# Mutating a minibinder against ribosome-binding factor A

The target was ribosome-binding factor A from Bacteroidota.

Target sequence: MESQRQQKISRLLQRDLGDILQKDKNNLGLGAMLTVTKVTVTSDLSLAKVYVSLLAAKDNAAVITNLNKHTKEVRYILGQRVRNQLRVIPSLQFFEDDSLDYLENIERILKEN

Starting binder sequence: SSKEQRLKDLYENKEIFIKMNKELLEKIEKLPGEKYDEAMSLLIKMAKKYLNLWDKKIKEVEQ

In silico complex, binder last:
């Protein structure tokens, strides 16, 4: 079970990384819409696993690969936003997550018909 | 240029999203009453949210 500190950091990172990746000023998503669906932080607080849902990507794997090539850039941007809240910013690792709520719920309804 | 490539990517992915919405709409139109209403509400919310975000990103790149 995650500690209170891990949970607090995970929520903070989901909020700030969510905004960074949604705006995607550097086009790391290659034009796709990026949503951070979940963040988990290791118990030593050294690594954040960032789960990203991709909307309208041409190649989902290529986008995730590109994000992982640019983790230092994303971490730098994140650090500027959360400097006053975290002494040490975790390293980032990105994973694909298919759990976009709207689409998932629509598909569930269609499947139940 | 980088700007031109980013705009191309954004427009292409927006078009993919629009096509996805059209395909979902065709399936939703076949649903009975209550399921149609629920699914259509979700489709409209999703479409409004993400089309506005794409248009905002495109406008920001064009500036």
């Amino acid at each position: 079970m995650e500690s209170q500190r891990q949970q607090k950091i995970s929520r903070l990172l989901q909020r700030d990384l969510g905004d960074i990746l949604q705006k995607d000023k550097n086009n790391l998503g290659l034009g796709a819409m990026l949503t951070v669906t979940k963040v988990t932080v290791t118990s030593d607080l050294s690594l954040a696993k960032v789960y990203v849902s991709l909307l309208a990507a041409k190649d989902n794997a290529a986008v995730i690969t590109n994000l992982n090539k640019h983790t230092k850039e994303v971490r730098y941007i994140l650090g500027q936003r959360v400097r006053n809240q975290l002494r040490v910013i975790p390293s980032l690792q990105f994973f694909e997550d298919d759990s976009l709520d709207y689409l998932e719920n629509i598909e569930r309804i269609l499947k139940e018909n | 240029s980088s700007k031109e490539q980013r705009l191309k990517d954004l427009y292409e992915n927006k078009e993919i999203f629009i096509k996805m919405n059209k395909e979902l709409l065709e399936k939703i139109e076949k649903l009975p009453g209550e399921k149609y209403d629920e699914a259509m509400s979700l489709l409209i919310k999703m479409a409004k949210k993400y089309l506005n975000l794409w248009d905002k990103k495109i406008k920001e790149v064009e500036q």

All structures here were predicted, and each verdict on binding was computed from the modelled interface rather than measured.

## K27Y

The first design put tyrosine in place of K27, a lysine on the binder's first helix that rested against the target's L110. It ranked lower than the starting sequence, which stayed on as the parent sequence. The variant could not be placed reliably on the target, so one can only suggest that a rigid ring suited this spot less well than a flexible, charged chain.

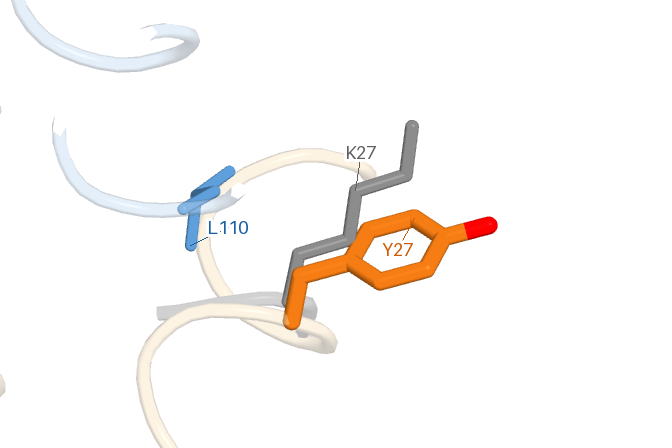
K27Y beside target L110, with the old side chain in gray, the new one in orange and the target in blue. In every panel, a dashed line is a polar contact in that particular model; the description keeps to bonds found in a majority of the models.

## K35W

On the binder's second helix, K35 touched target I109 and hydrogen-bonded to the backbone of target E112. Changing it to tryptophan left the ranking about where it was. The indole kept the I109 contact and both touched and hydrogen-bonded to target N113, apparently an even trade. The mutation was not kept.

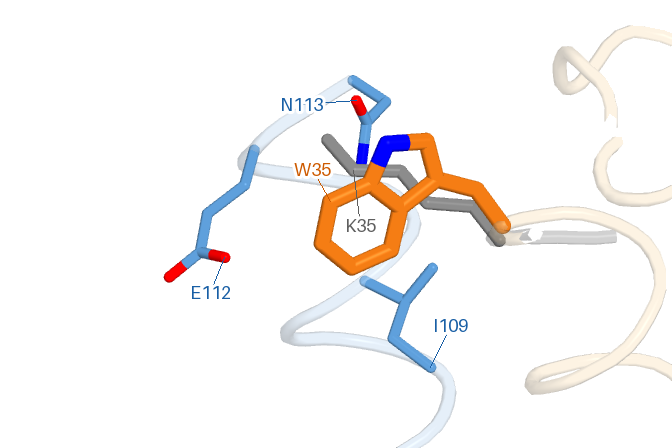
K35W with target residues I109, E112 and N113.

## N13E

Glutamate replaced N13, a first-helix asparagine that hydrogen-bonded to the backbone of target loop residues L30, G31 and A56 and lay against G31, A32 and A56. The design was predicted to bind far more weakly, and no dependable binding mode emerged. Glutamate is longer than asparagine and its charged side chain cannot donate hydrogen bonds, either of which could have been costly so close to the target's main chain.

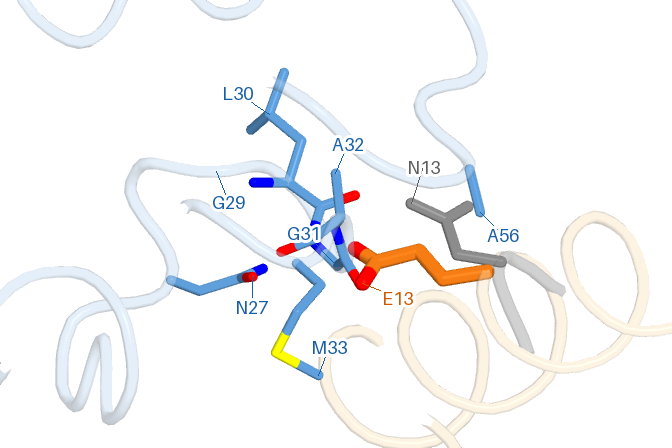
N13E overlaid on the parent sequence's pose, among target residues including L30, G31, A32 and A56.

## K27R

Binder K27, the neighbour of target L110, was next changed to arginine. This design ranked level with the parent sequence and was not taken forward. Arginine held on to L110 and added a salt bridge to target E107. Surface ion pairs often gain little over the same charges in water, which may be why the extra contact made no clear difference.

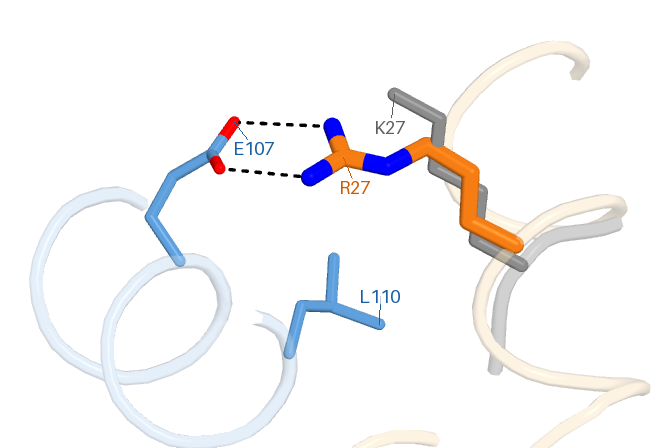
K27R with target residues E107 and L110.

## N13Y

Tyrosine took the place of binder N13, whose amide had bonded to the target backbone at L30, G31 and A56. The design ranked far lower. Its position on the target was too uncertain to read contacts from, but the ring was probably too bulky for the space between the target's loops.

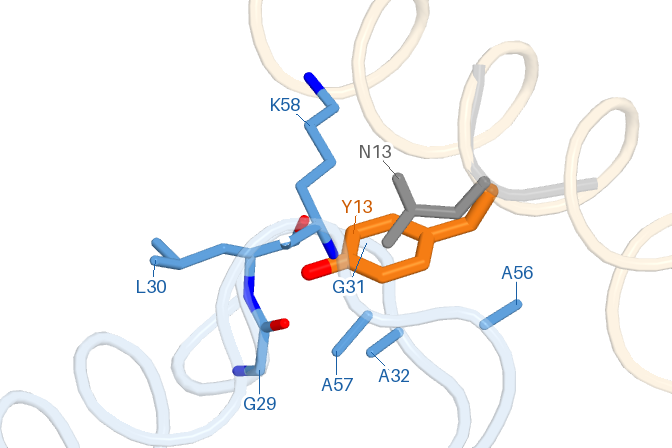
N13Y superimposed on the parent sequence's pose, with target residues G29 to A32 and A56 to K58.

## K27W

This design offered target L110 a tryptophan instead of binder K27. Predicted binding was much weaker, and the complex had no well-defined arrangement. A large hydrophobic ring might seem a natural partner for leucine, but the results with tyrosine and arginine also pointed to a preference for a flexible, positively charged side chain.

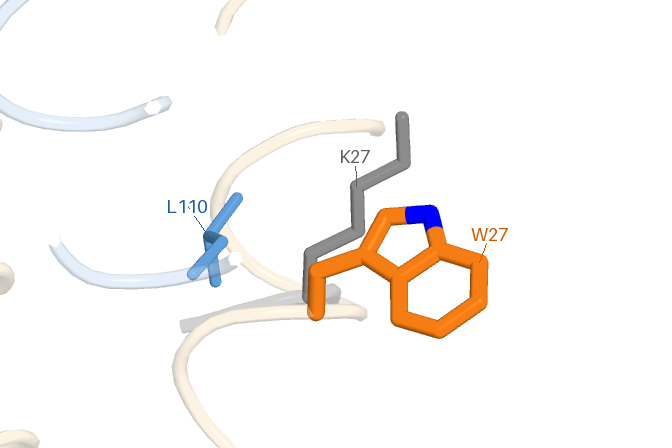
K27W next to target L110.

## E38V

E38, on the binder's second helix, formed a salt bridge with target R108 and leaned on target I109. With valine there, the design ranked about the same, and the parent sequence was retained. Valine still reached I109, but the salt bridge was gone, as were binder N13's packing against target A56 and binder K35's hydrogen bond to target E112. The ion pair therefore seemed dispensable.

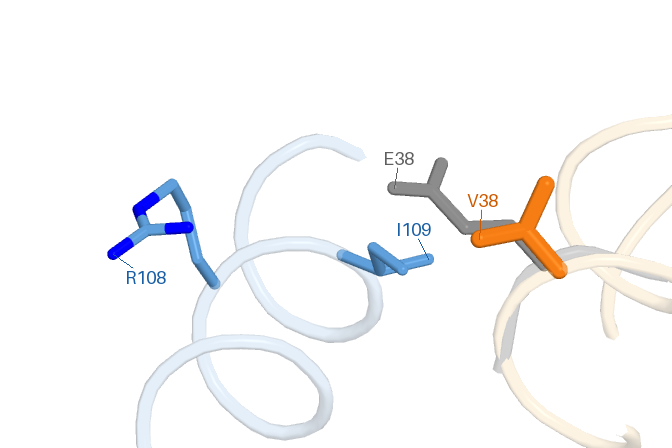
E38V with target residues R108 and I109.

## W54N

Binder W54, on the second helix, lay against target M33, L55 and A56 while hydrogen-bonding to the backbone of G31. Its mutation to asparagine ranked far lower and gave no trustworthy model of the complex. Asparagine can donate a hydrogen bond, but it presumably had neither the reach of the indole nor the nonpolar surface to cover M33 and L55.

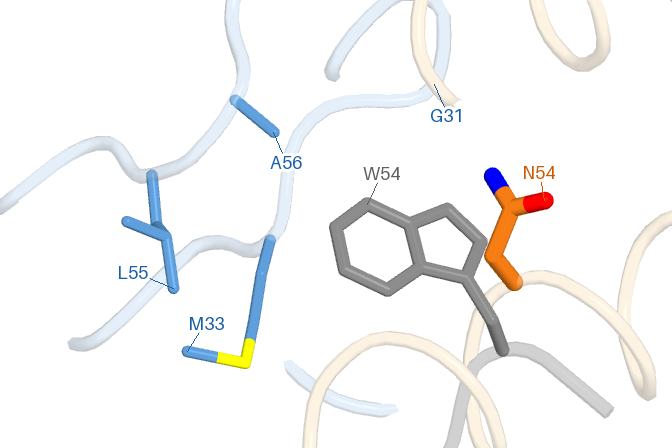
W54N with target residues G31, M33, L55 and A56.

## K27L

Leucine was substituted for binder K27, opposite target L110. The result was predicted to bind far more weakly, with no settled placement on the target. Ring bulk alone could thus not explain this position. Tyrosine, tryptophan and leucine all removed the positive charge that arginine preserved, so that charge may have mattered, perhaps because target E107 lay nearby.

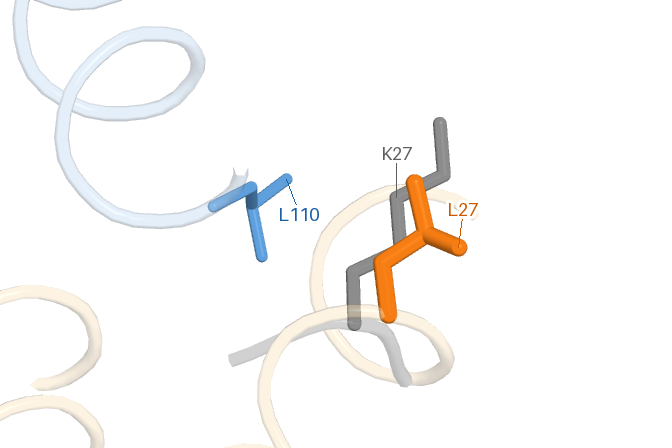
K27L alongside target L110.

## W54V

Valine replaced binder W54, the tryptophan that covered target M33, L55 and A56 and bonded to G31. The design ranked lower, and its contacts could not be assigned with confidence. The drop was smaller than with asparagine, suggesting that nonpolar character helped, although a small branched side chain could supply neither the indole's breadth nor its hydrogen bond.

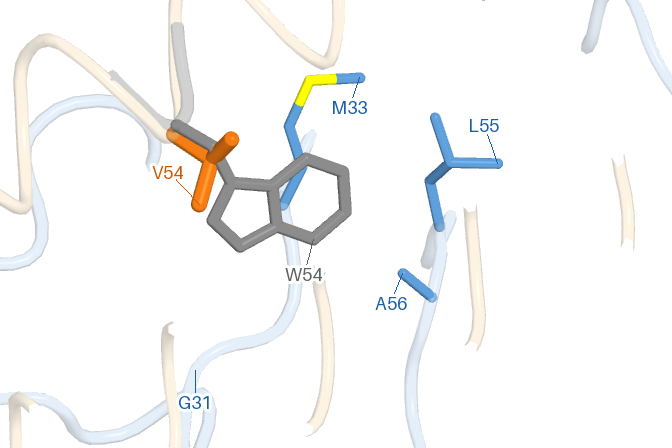
W54V facing target residues G31, M33, L55 and A56.

## N13F

Binder N13, lodged against target G31, A32 and A56, became phenylalanine. This design fell far below the parent sequence in rank and lacked a convincing docked structure. As with tyrosine, crowding was a likely cause, and the phenyl ring also had no hydrogen bond to offer the target backbone.

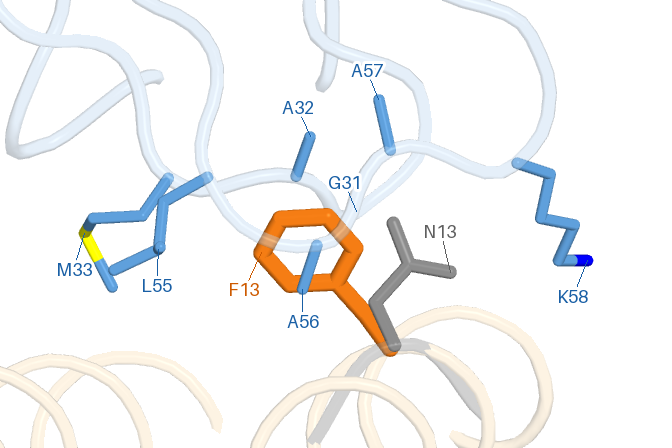
N13F laid over the parent sequence's pose, with target residues G31 to M33 and L55 to K58.

## Y50F

Y50, on the binder's second helix, sat against target M33 and L55, and mutation to phenylalanine removed only its hydroxyl. Predicted binding was essentially unchanged. The new ring touched the same residues, implying that the hydroxyl added little on this hydrophobic patch. The parent sequence kept its tyrosine.

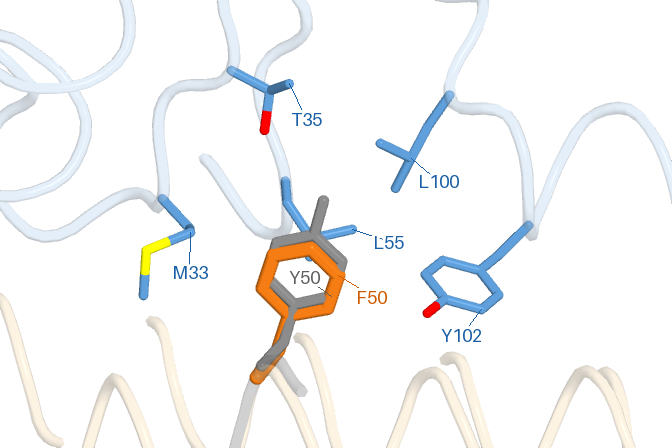
Y50F with target residues M33, T35, L55, L100 and Y102.

## N13L

Leucine was tried in place of binder N13 and its hydrogen bonds to target L30, G31 and A56. The design ranked far lower, leaving the binding geometry unresolved. Leucine is only a little larger than asparagine, so polarity probably counted as well as size: a nonpolar group here could bury backbone atoms without satisfying them.

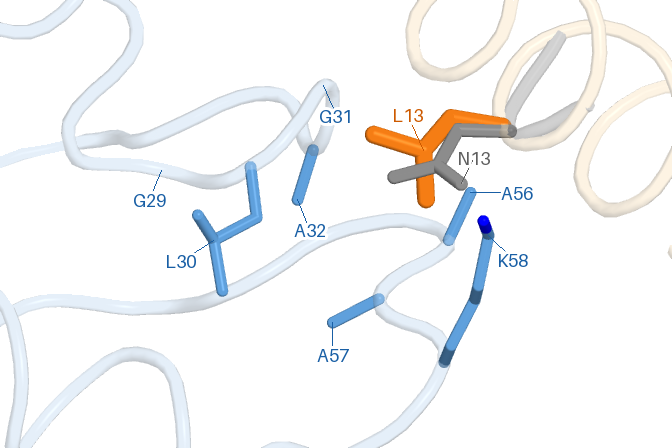
N13L placed on the parent sequence's pose, near target residues including L30, G31, A32 and A56.

## R6H

Near the start of the binder's first helix, R6 hydrogen-bonded to the backbone of target D24 and K25 and touched N27 in the same loop. With histidine in its place, the design ranked higher. Histidine kept only the N27 contact, and elsewhere binder N13 and K35 lost their hydrogen bonds to target A56 and E112, respectively. These losses did not explain the improvement. R6H was carried forward in the new parent sequence.

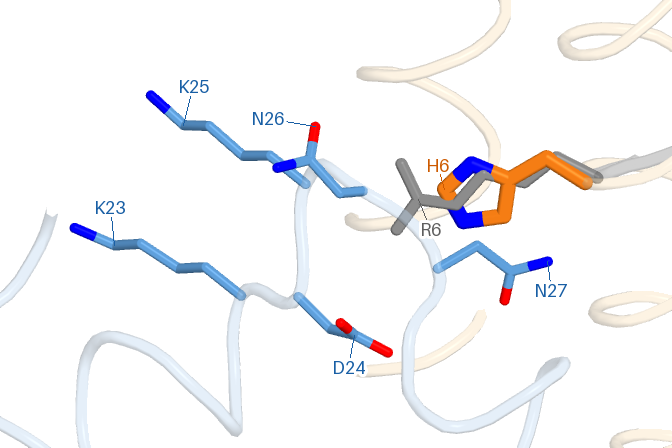
R6H beside the target stretch from K23 to N27.

## E12K

On the R6H background, lysine replaced E12, a first-helix glutamate that formed a salt bridge with target K58. The design was predicted to bind more weakly than the parent sequence, so glutamate stayed. The new lysine sat close to K58, and turning an attraction into a repulsion between like charges was the likely reason for the loss.

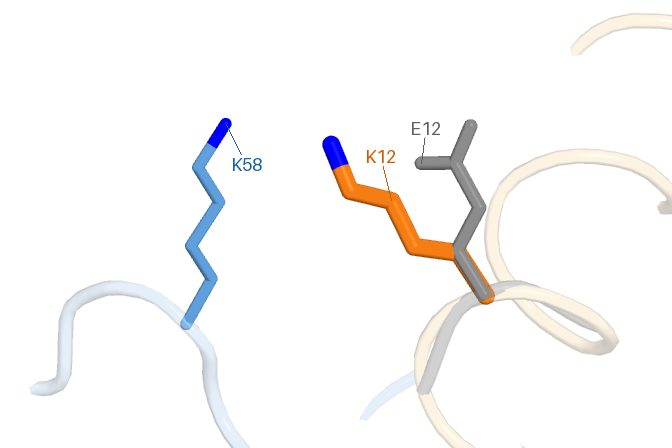
E12K opposite target K58.

## N13S

In the parent sequence, binder N13 now hydrogen-bonded to the backbone of target L30 and G31 and contacted G31, A32 and A56. When it became serine, the design was predicted to bind far more tightly. Serine made hydrogen bonds to the backbone of G31, A32 and A56 and nestled against G31 and A56, while binder K57 gained a contact with target K23.

A short polar side chain plausibly fitted between the loops and linked them without crowding, which the larger glutamate, tyrosine, phenylalanine and leucine were ill suited to do. N13S joined R6H in the parent sequence.

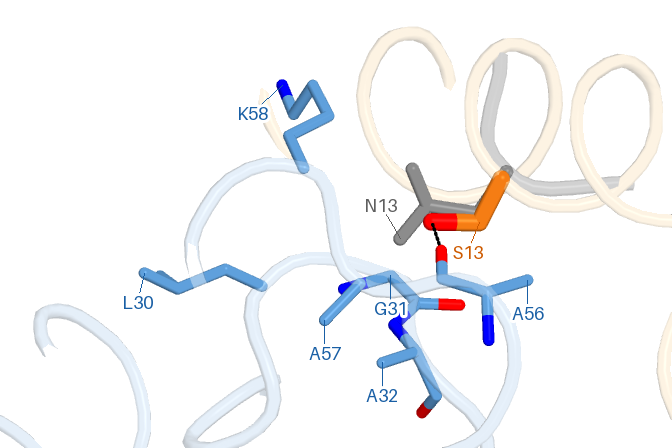
N13S with target residues L30 to A32 and A56 to K58.

## M20Q

Glutamine replaced M20 on the binder's first helix, which in the new parent sequence touched target L103. The ranking hardly moved, and methionine was retained. Glutamine gave up L103 and only grazed target L55 and A56, so the methionine's contact seemed to contribute little.

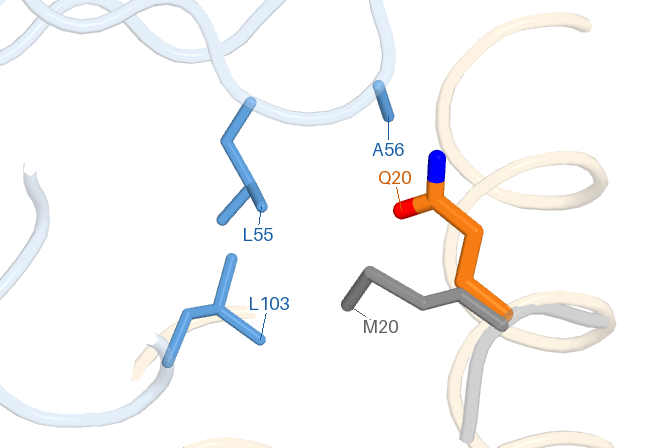
M20Q with target residues L55, A56 and L103.

## Y11L

Binder Y11, a first-helix residue with no persistent contact to the target, was mutated to leucine. The design ranked on a par with the parent sequence and was set aside. Leucine likewise stayed clear of the interface. Elsewhere, target Y102 gained a contact with binder L42 and lost one with binder Y50, a shuffle of no apparent consequence.

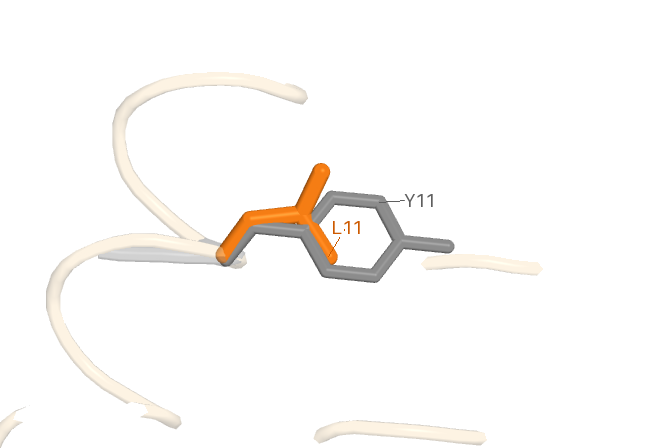
Y11L, with no target residue near enough to be drawn.

## K27R with R6H and N13S

Arginine again replaced binder K27 beside target L110, this time in the parent sequence carrying R6H and N13S. Predicted binding stayed about the same, and the mutation was not adopted. As before, arginine lay against L110 and paired with target E107, supporting the idea that either long, basic side chain could serve.

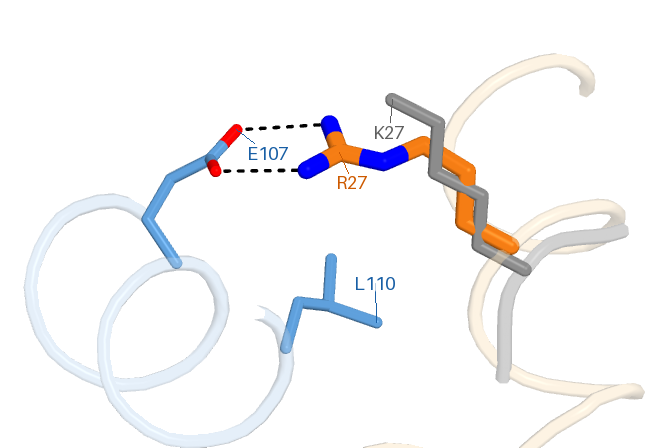
K27R on the R6H and N13S background, with target residues E107 and L110.

## The resulting binder and what the target favored

The best design carried R6H and N13S. It ranked far higher than the starting sequence, and its interface was predicted with confidence.

Final binder sequence: SSKEQHLKDLYESKEIFIKMNKELLEKIEKLPGEKYDEAMSLLIKMAKKYLNLWDKKIKEVEQ

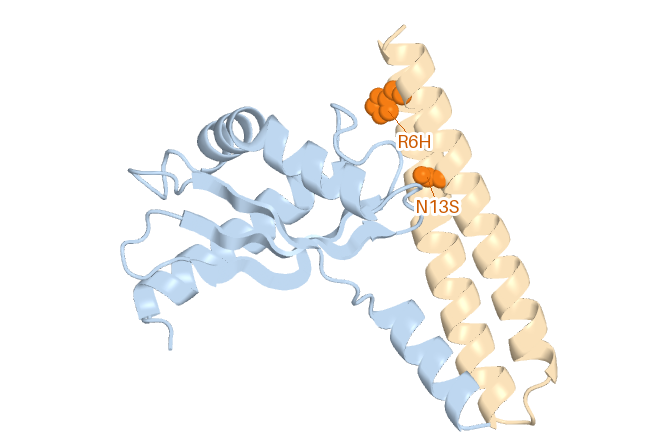
The whole final complex, with the target in pale blue, the binder in pale orange and the mutated side chains H6 and S13 as orange spheres.

The predictions favored, above all, a close fit to the target's loops around G31 and A56. At binder position 13 that meant a small side chain able to hydrogen-bond to backbone, with serine well ahead of asparagine. At position 54 it meant tryptophan, which covered target M33 and L55 while bonding to G31. Charge appeared to matter at binder position 12, where glutamate paired with target K58, and at position 27, where lysine or arginine lay against target L110 near E107. Histidine was preferred to arginine at position 6, for reasons the contacts left open.

The binder's second helix also met the target helix bearing Y102, I106 and I109, though its L42, L43 and M46 were never mutated and their importance remained untested. Binder positions 11, 20, 35, 38 and 50 each tolerated the substitution tried, and an added salt bridge did not by itself raise the ranking. The predictions argued against acidic, aromatic or bulky nonpolar residues at 13, small replacements at 54, a positive charge at 12, and aromatic or hydrophobic residues at 27.